The surface covered by this nanobody lies on a bacterial GIY-YIG domain-containing protein and spans one face of a helix and a neighbouring strand. The helix offers a mix of hydrophobic and polar side chains, while the strand also offers backbone for hydrogen bonding.

Target sequence: MAHVVYILQCADKTLYVGCTSNLERRIFQHNHAKAGAHYTKIRRPVVLKHSETFRTFKKARAREAEIKRWSRKKKLKLIDQHAYRKS

Starting nanobody: EVQLLESGGGEVQPGGSLRLSCAASGFTVSSNWMSWYRQAPGKQREWVSVITTGGETAYAESVKGRFTISRDNAKNTLYLQMSSLRAEDTAVYYCAKLLNPLRLGGGYKPEYWGQGTLVTVKP

Structure prediction before any mutation:
């Protein structure tokens, strides 16, 4: 079972950080679902900019929380890294 | 190479129905996000509907409840069932293969287009 921490860029160029077990479905929800996150719902469309995969939910949630505390500049640095990204 | 060939367009009376088809080659329809777009004379091309690899669907508000997107995996073909057609549905309809939504920075926009099929709803 995989847990994915991700960063989306919204239409207004702001960044959203989240965690999911099904990234494709979550991206669909962010862009189309009535019950999507309010932040991304009012800033559609949203595009995937970064993802990291974890084996445990606990590690994924810890990483999500860490990234959420970062400044925009630090989030953009992560997005711009050439480090391996799961695809 | 990737090809998308739309068919099924034509003239229809208001309230009528048509089914559009999009025969795909060079890739697997069920492994991709697929979309319909349309372009009325003098207007920008606009999104109509999408189907995901998992079969989830979404529709533009203007067509919700009247149009149904679907696919036939054995025929590698995308469909748009249109009903309760109105004059404002008159447009060239395009099938599109979207960029992989999991591709960083590149997803959620058309990668390949078909040539289009004209739907005319008579007054």
């Amino acid at each position: 079972m995989a847990h994915v921490v991700y960063i989306l860029q919204c239409a207004d160029k702001t960044l959203y950080v989240g965690c999911t077990s099904n990234l494709e479905r979550r991206i669909f929800q962010h862009n189309h679902a009535k019950a999507g996150a309010h932040y991304t719902k009012i800033r559609r469309p949203v595009v995937l900019k970064h993802s990291e995969t974890f084996r445990t939910f606990k590690k994924a949630r810890a990483r999500e929380a860490e990234i959420k505390r970062w400044s925009r500049k630090k989030k953009l640095k992560l997005i711009d890294q050439h480090a391996y990204r799961k695809s | 190479e990737v090809q998308l060939l739309e068919s099924g367009g034509g003239e229809v009376q208001p309230g009528g129905s048509l089914r559009l088809s999009c025969a795909a080659s060079g890739f697997t329809v069920s492994s991709n996000w697929m979309s319909w777009y349309r372009q009325a004379p003098g207007k920008q091309r606009e999104w109509v509907s999408v189907i995901t690899t998992g079969g989830e669907t979404a529709y533009a508000e203007s067509v919700k409840g009247r149009f149904t997107i679907s696919r036939d995996n054995a025929k590698n073909t995308l469909y748009l069932q249109m009903s309760s057609l109105r004059a404002e549905d008159t447009a060239v309809y395009y099938c599109a293969k979207l960029l992989n939504p999991l591709r960083l920075g590149g997803g959620y926009k058309p990668e390949y287009w078909g040539q289009g099929t004209l739907v005319t709803v008579k007054p």

All structures and effects here are computed rather than measured, with each effect reflecting how a predicted interface is rated. Numbering runs sequentially along each chain and follows no antibody scheme.

In the starting design, the binder's CDR1 and CDR2 meet the target helix between Glu24 and His32, while CDR3 reaches both the helix and the strand around Leu48. Each mutant is made from and compared with the baseline, the best design so far.

## Mutant 1

Might the p.Trp33Val mutant, altered in CDR1, be expected to bind the target more poorly?

Yes, far poorer binding is expected. The binder's Trp33 lies against target Glu24, Ile27 and Phe28 and hydrogen-bonds to Glu24. Valine has neither the broad ring nor its NH donor, and the mutant cannot be placed reliably on the target.

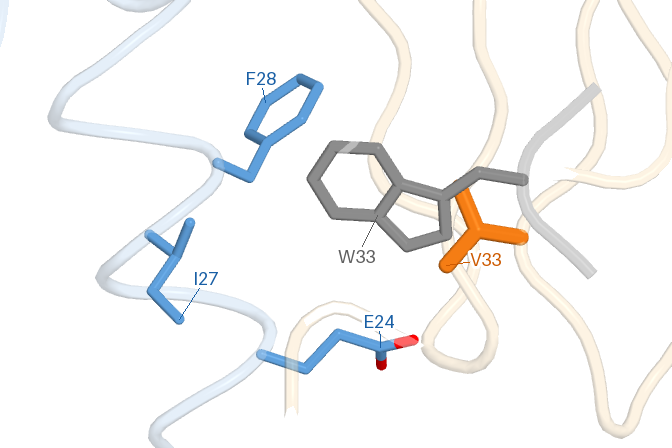
The p.Trp33Val site, with the old side chain in gray, the new one in orange and target Glu24, Ile27 and Phe28 in blue. Here and below, any dashes link polar atoms that lie close in one sampled model; only those that persist from model to model count as bonds in the text.

## Mutant 2

Would swapping the baseline for the CDR3 mutant p.Leu102Ile improve predicted binding?

No, it is a predicted setback. Both side chains rest on target Leu23 and Glu24, so the contacts alone do not explain the loss. Isoleucine branches closer to the backbone and may fit the helix less comfortably.

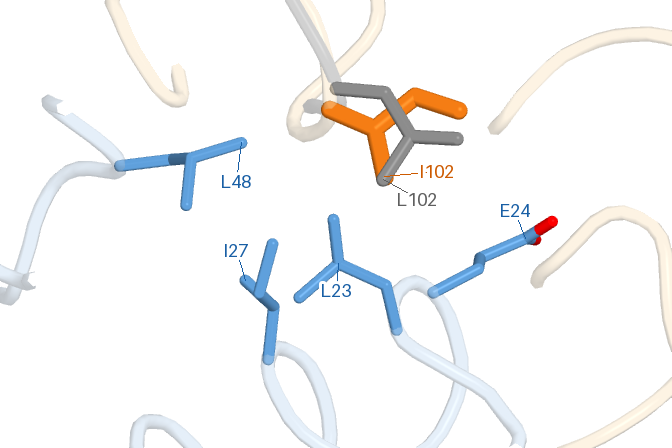
The p.Leu102Ile substitution beside target Leu23, Glu24, Ile27 and Leu48.

## Mutant 3

Is the interaction with the target likely to be reinforced by p.Trp33Met in CDR1?

No, it is predicted to be severely undermined. No dependable binding arrangement emerges. Methionine is hydrophobic, but its flexible chain probably cannot replace a flat ring against target Ile27 and Phe28, and it cannot donate a hydrogen bond to Glu24.

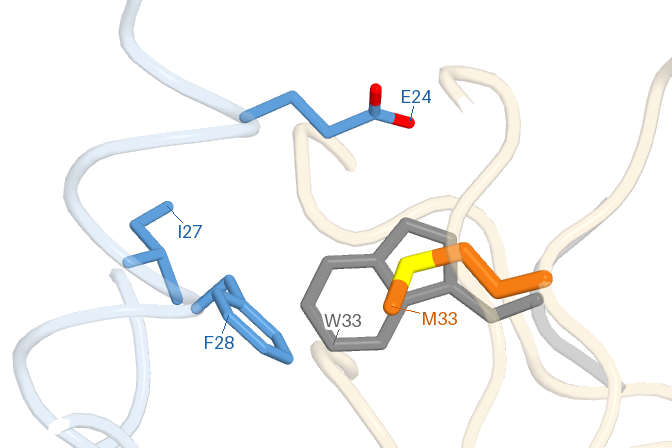
The p.Trp33Met substitution with target Glu24, Ile27 and Phe28.

## Mutant 4

What effect does p.Val50Ile in CDR2 have on predicted affinity?

Predicted affinity increases, and this mutant becomes the baseline. Valine sits against target His32, whereas isoleucine only grazes Phe28 and His32. These contacts do not account for the gain, though the extra carbon may fill space beside the helix or support neighbouring binder side chains.

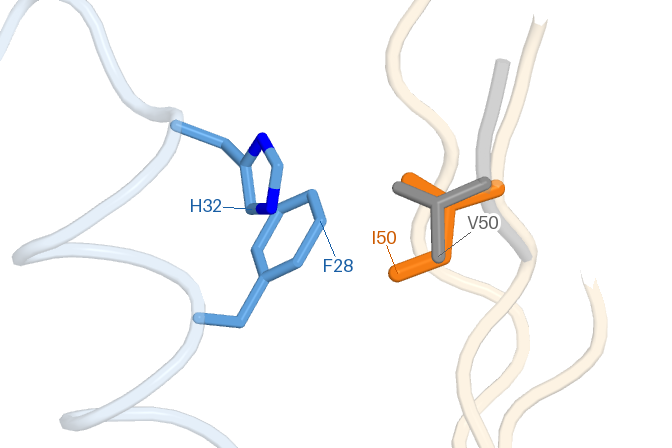
The p.Val50Ile substitution near target Phe28 and His32.

## Mutant 5

Does the p.Ile50Ser mutant lose predicted affinity for the target?

Yes, the predicted loss is large. Isoleucine lightly touches target Phe28 and His32, but with serine the binder's whole placement becomes uncertain. Since valine and isoleucine both support a defined complex, this CDR2 position seems to need hydrophobic bulk that a small polar residue lacks.

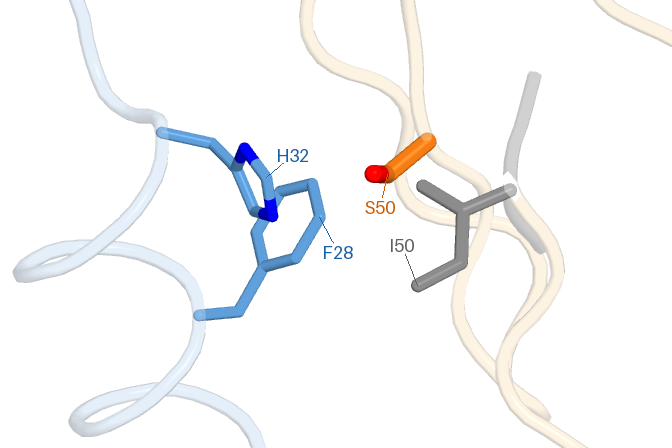
The p.Ile50Ser substitution near target Phe28 and His32.

## Mutant 6

Does p.Leu104Thr in CDR3 leave modelled binding intact?

No, it greatly impairs modelled binding. The binder's Leu104 lies along target Leu48, Lys49 and His50, whereas threonine keeps no consistent contact. The binder also shifts, and its Trp33 loses contact with target Ile27. A shorter, more polar side chain apparently fails to anchor the loop, with consequences beyond the strand.

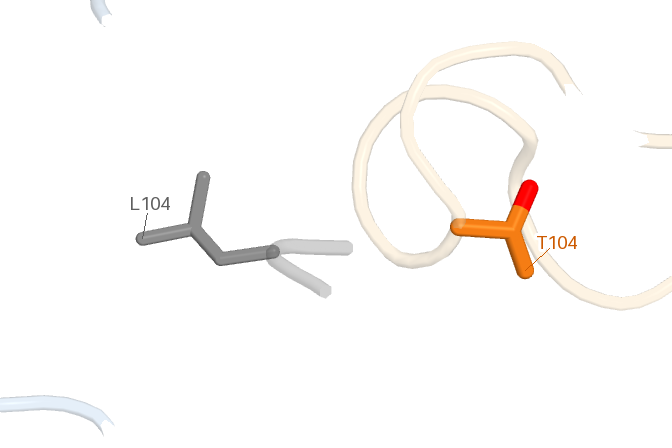
The p.Leu104Thr substitution, with the old binder laid onto the new pose.

## Mutant 7

Might the CDR3 mutant p.Leu102Gly be expected to bind more poorly?

Yes, much poorer binding is expected. Glycine removes the side chain that covers target Leu23 and Glu24, and no trustworthy complex is predicted. Lost hydrophobic packing and a floppier loop could both contribute.

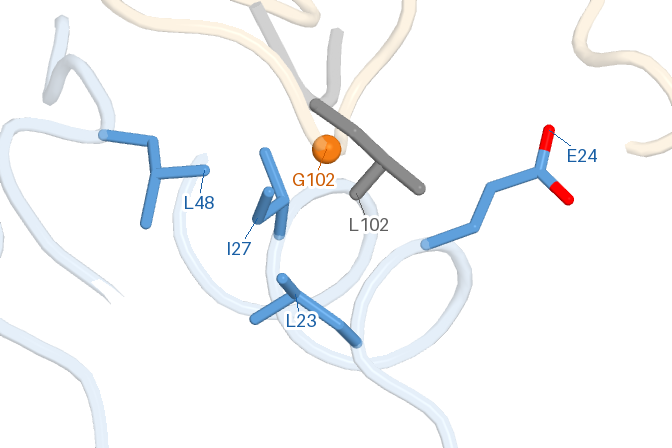
The p.Leu102Gly substitution beside target Leu23, Glu24, Ile27 and Leu48.

## Mutant 8

Would replacing the baseline with the p.Leu102Val mutant improve predicted binding?

No, a major setback is predicted. Valine still meets target Leu23 and Glu24, as leucine does, so the contact partners offer no explanation. It shares isoleucine's early branching and is shorter, which suggests that both shape and reach matter at this CDR3 position.

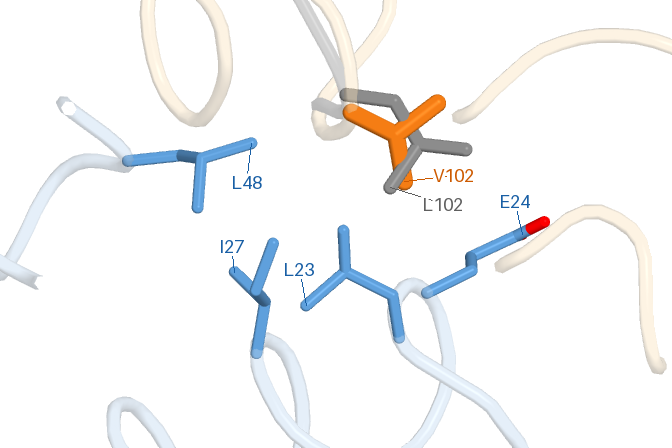
The p.Leu102Val substitution with target Leu23, Glu24, Ile27 and Leu48.

## Mutant 9

Is the interaction likely to be reinforced by p.Leu104Arg in CDR3?

No, it is predicted to weaken. Arginine trades leucine's packing on target Leu48, Lys49 and His50 for hydrogen bonds to the backbone of target Lys49 and Ile79, plus packing against Ile79. Meanwhile, the binder's Tyr108 loses its contact with target Asn31 and its hydrogen bond to His32. The new polar bonds apparently do not repay these losses.

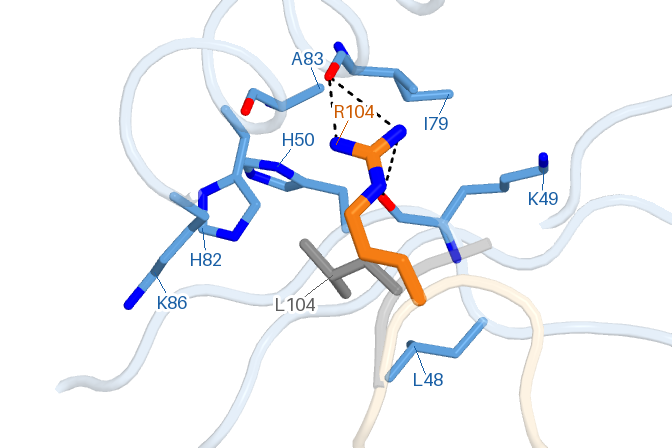
The p.Leu104Arg substitution among target residues including Leu48, Lys49, His50 and Ile79.

## Mutant 10

How does p.Gly106Pro in CDR3 affect computed affinity?

Computed affinity increases, and the substitution joins p.Val50Ile in the baseline. Proline, like glycine, only brushes target Val47, but the binder's Leu104 now also reaches target His82. Because proline's ring restricts the backbone, the benefit may be indirect, coming from a loop held in a shape that seats Leu104 well.

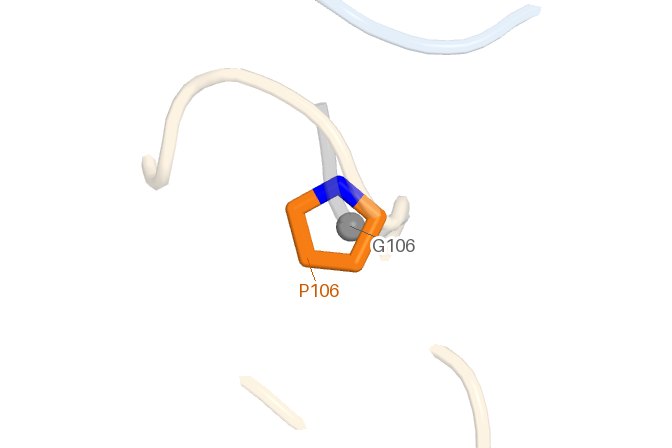
A close-up of the p.Gly106Pro substitution.

## Mutant 11

Does the p.Pro106Ile mutant lose predicted affinity?

Yes, predicted affinity falls sharply. Contact with target Val47 remains marginal, and the changes appear elsewhere. The binder's Tyr108 gains packing against target His32 but loses it against Ile27, along with a hydrogen bond to Asn31. The backbone of binder Gly54 gains a hydrogen bond to target Glu24. This rearrangement fits the idea that position 106 acts through the shape of CDR3.

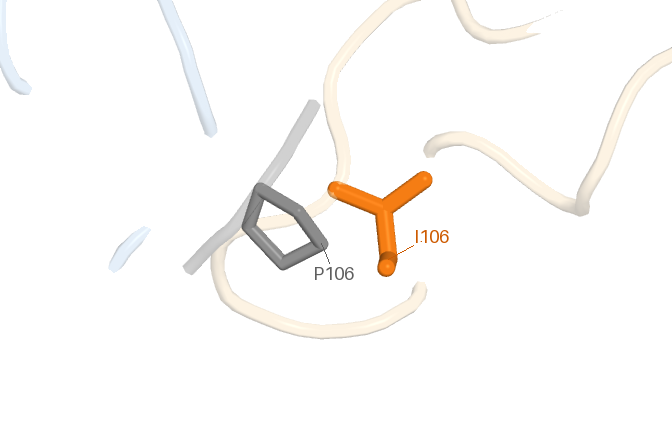
A close-up of the p.Pro106Ile substitution.

## Mutant 12

Does p.Gly105Glu in CDR3 leave predicted binding intact?

No, predicted binding is badly impaired. The binder's Gly105 forms a backbone-to-backbone hydrogen bond with target Leu48, while the glutamate mutant finds no convincing placement. Such a close approach to the strand may leave no room for a charged side chain, or may require backbone angles that suit glycine.

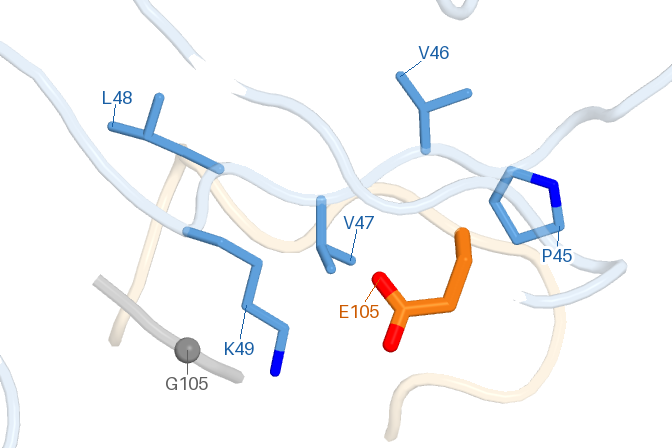
The p.Gly105Glu mutant laid onto the earlier design's pose, beside target Pro45 through Lys49.

## Mutant 13

Might the CDR1 mutant p.Trp33Leu be expected to bind more poorly?

Yes, it is expected to bind far more poorly. With tryptophan's contacts to target Glu24, Ile27 and Phe28 removed, the complex is ill defined. Leucine fares as valine and methionine do, suggesting that hydrophobicity alone is insufficient here.

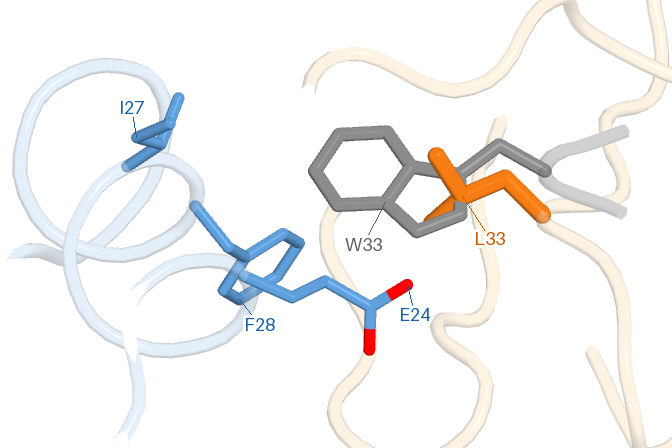
The p.Trp33Leu substitution facing target Glu24, Ile27 and Phe28.

## Mutant 14

Would exchanging the baseline for the CDR2 mutant p.Thr52Phe improve predicted binding?

No, the prediction is a large step back. The binder's Thr52 rests against target Phe28. A phenylalanine could in principle stack on that ring, yet the mutant has no reliable bound position. The space is probably too tight for it.

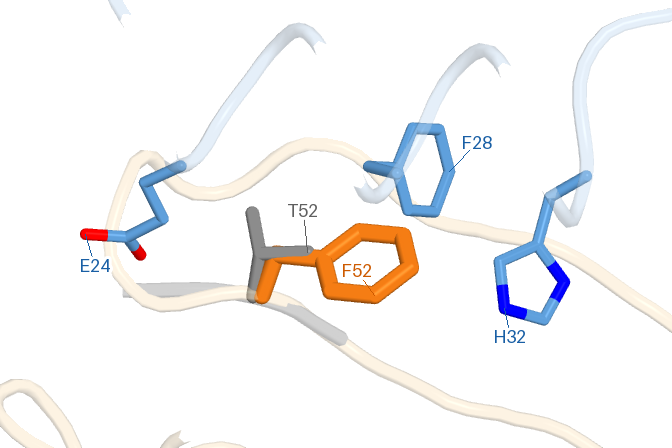
The p.Thr52Phe mutant laid onto the earlier design's pose, with target Glu24, Phe28 and His32.

## Mutant 15

Is p.Leu104Phe in CDR3 likely to reinforce the interaction?

No, it is predicted to undermine it heavily. Leucine nestles among target Leu48, Lys49, His50 and His82, whereas phenylalanine leaves the binding mode unresolved. Both are hydrophobic, so the wider, rigid ring is the likely difficulty.

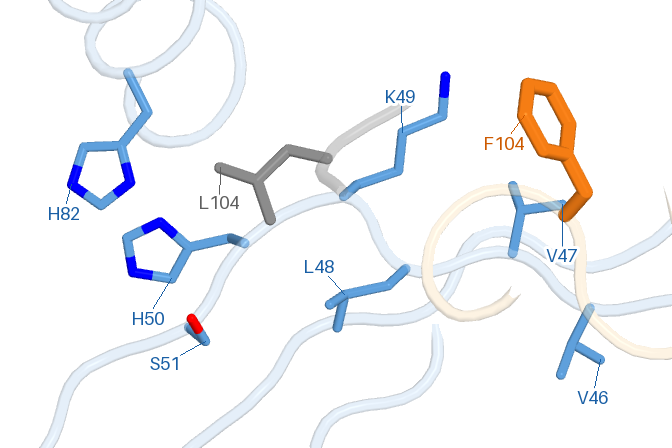
The p.Leu104Phe mutant laid onto the earlier design's pose, with target Val46 through Ser51 and His82.

## Mutant 16

What does p.Leu104Val do to predicted affinity?

Predicted affinity decreases greatly. Valine keeps leucine's contacts with target Leu48 and Lys49 but misses His50 and His82. The backbone hydrogen bond between binder Gly105 and target Leu48 also disappears. Leucine's reach thus seems to help hold the adjacent CDR3 backbone against the strand.

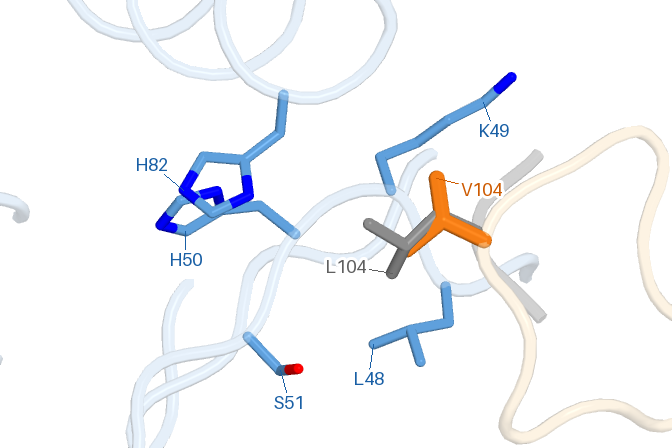
The p.Leu104Val substitution beside target Leu48 through Ser51 and His82.

## Mutant 17

Does the CDR1 mutant p.Trp33Asn lose computed affinity?

Yes, computed affinity drops steeply, and no credible complex emerges. Asparagine can donate a hydrogen bond, but it is probably too short to reach target Glu24 as tryptophan does, and too small to cover Ile27 and Phe28.

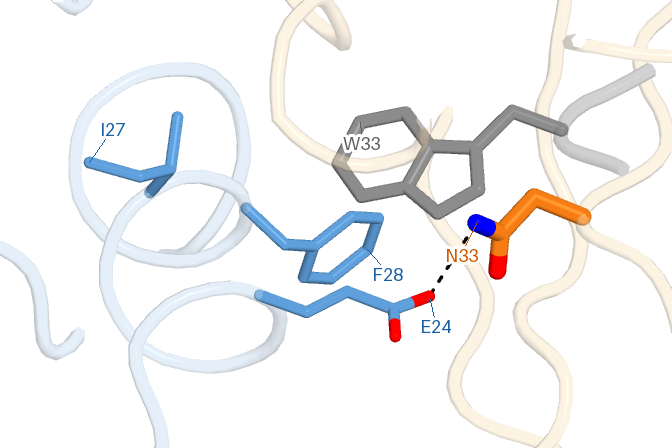
The p.Trp33Asn substitution with target Glu24, Ile27 and Phe28.

## Mutant 18

Does p.Ala58Phe in CDR2 leave modelled binding intact?

No, modelled binding suffers severely. Alanine's methyl group tucks against target Phe28 and His32, and with phenylalanine the binder cannot be positioned with any certainty. As at binder position 52, a large ring probably crowds the helix.

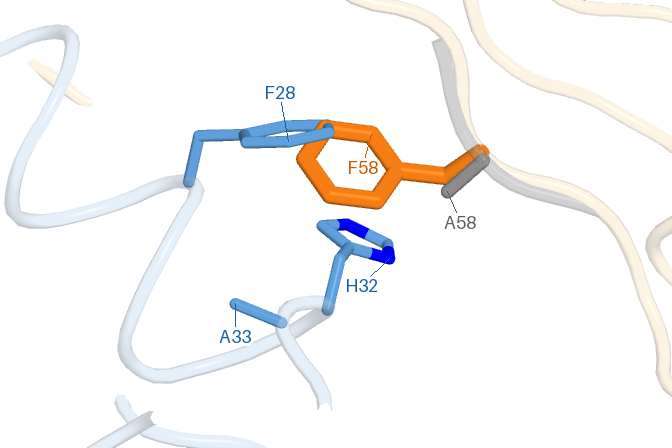
The p.Ala58Phe mutant laid onto the earlier design's pose, with target Phe28, His32 and Ala33.

## What the target wants

The best design overall is mutant 10, carrying p.Val50Ile and p.Gly106Pro. It is predicted to bind far better than the starting nanobody, although confidence in its modelled interface is moderate.

Final nanobody: EVQLLESGGGEVQPGGSLRLSCAASGFTVSSNWMSWYRQAPGKQREWVSIITTGGETAYAESVKGRFTISRDNAKNTLYLQMSSLRAEDTAVYYCAKLLNPLRLGPGYKPEYWGQGTLVTVKP

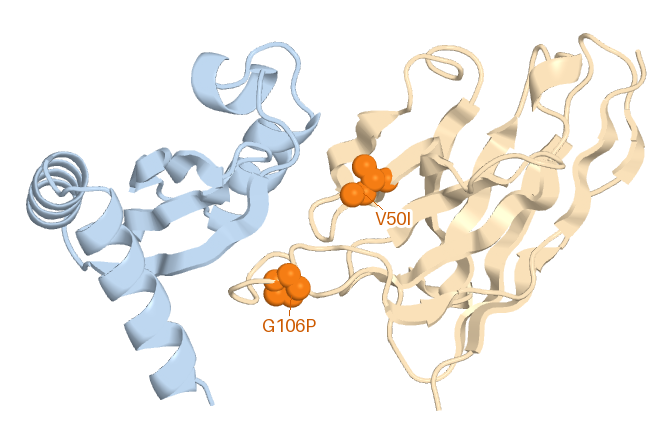
The whole final complex, with the target in pale blue, the binder in pale orange and the side chains that differ from the start as orange spheres.

On the helix, the predictions favor tryptophan at binder position 33, combining broad packing with a hydrogen bond to target Glu24. They favor leucine at 102 against target Leu23 and Glu24. Around target Phe28 and His32, they prefer isoleucine at binder position 50 and compact residues at 52 and 58. The final model also has hydrogen bonds from binder Thr53 to target Glu24 and from binder Tyr108 to target Asn31 and His32, a salt bridge between binder Glu56 and target Arg25, and binder Trp47 against target His32, though no substitution tests these.

Along the strand, the predictions favor the binder's Leu104 for side-chain packing, Gly105 for backbone pairing with target Leu48, and Pro106, probably for loop shape. They argue against smaller replacements for Trp33, serine at 50, phenylalanine at 52, 58 or 104, glutamate at 105 and isoleucine at 106. They also disfavor every replacement tried for the leucines at 102 and 104, even those that look chemically conservative.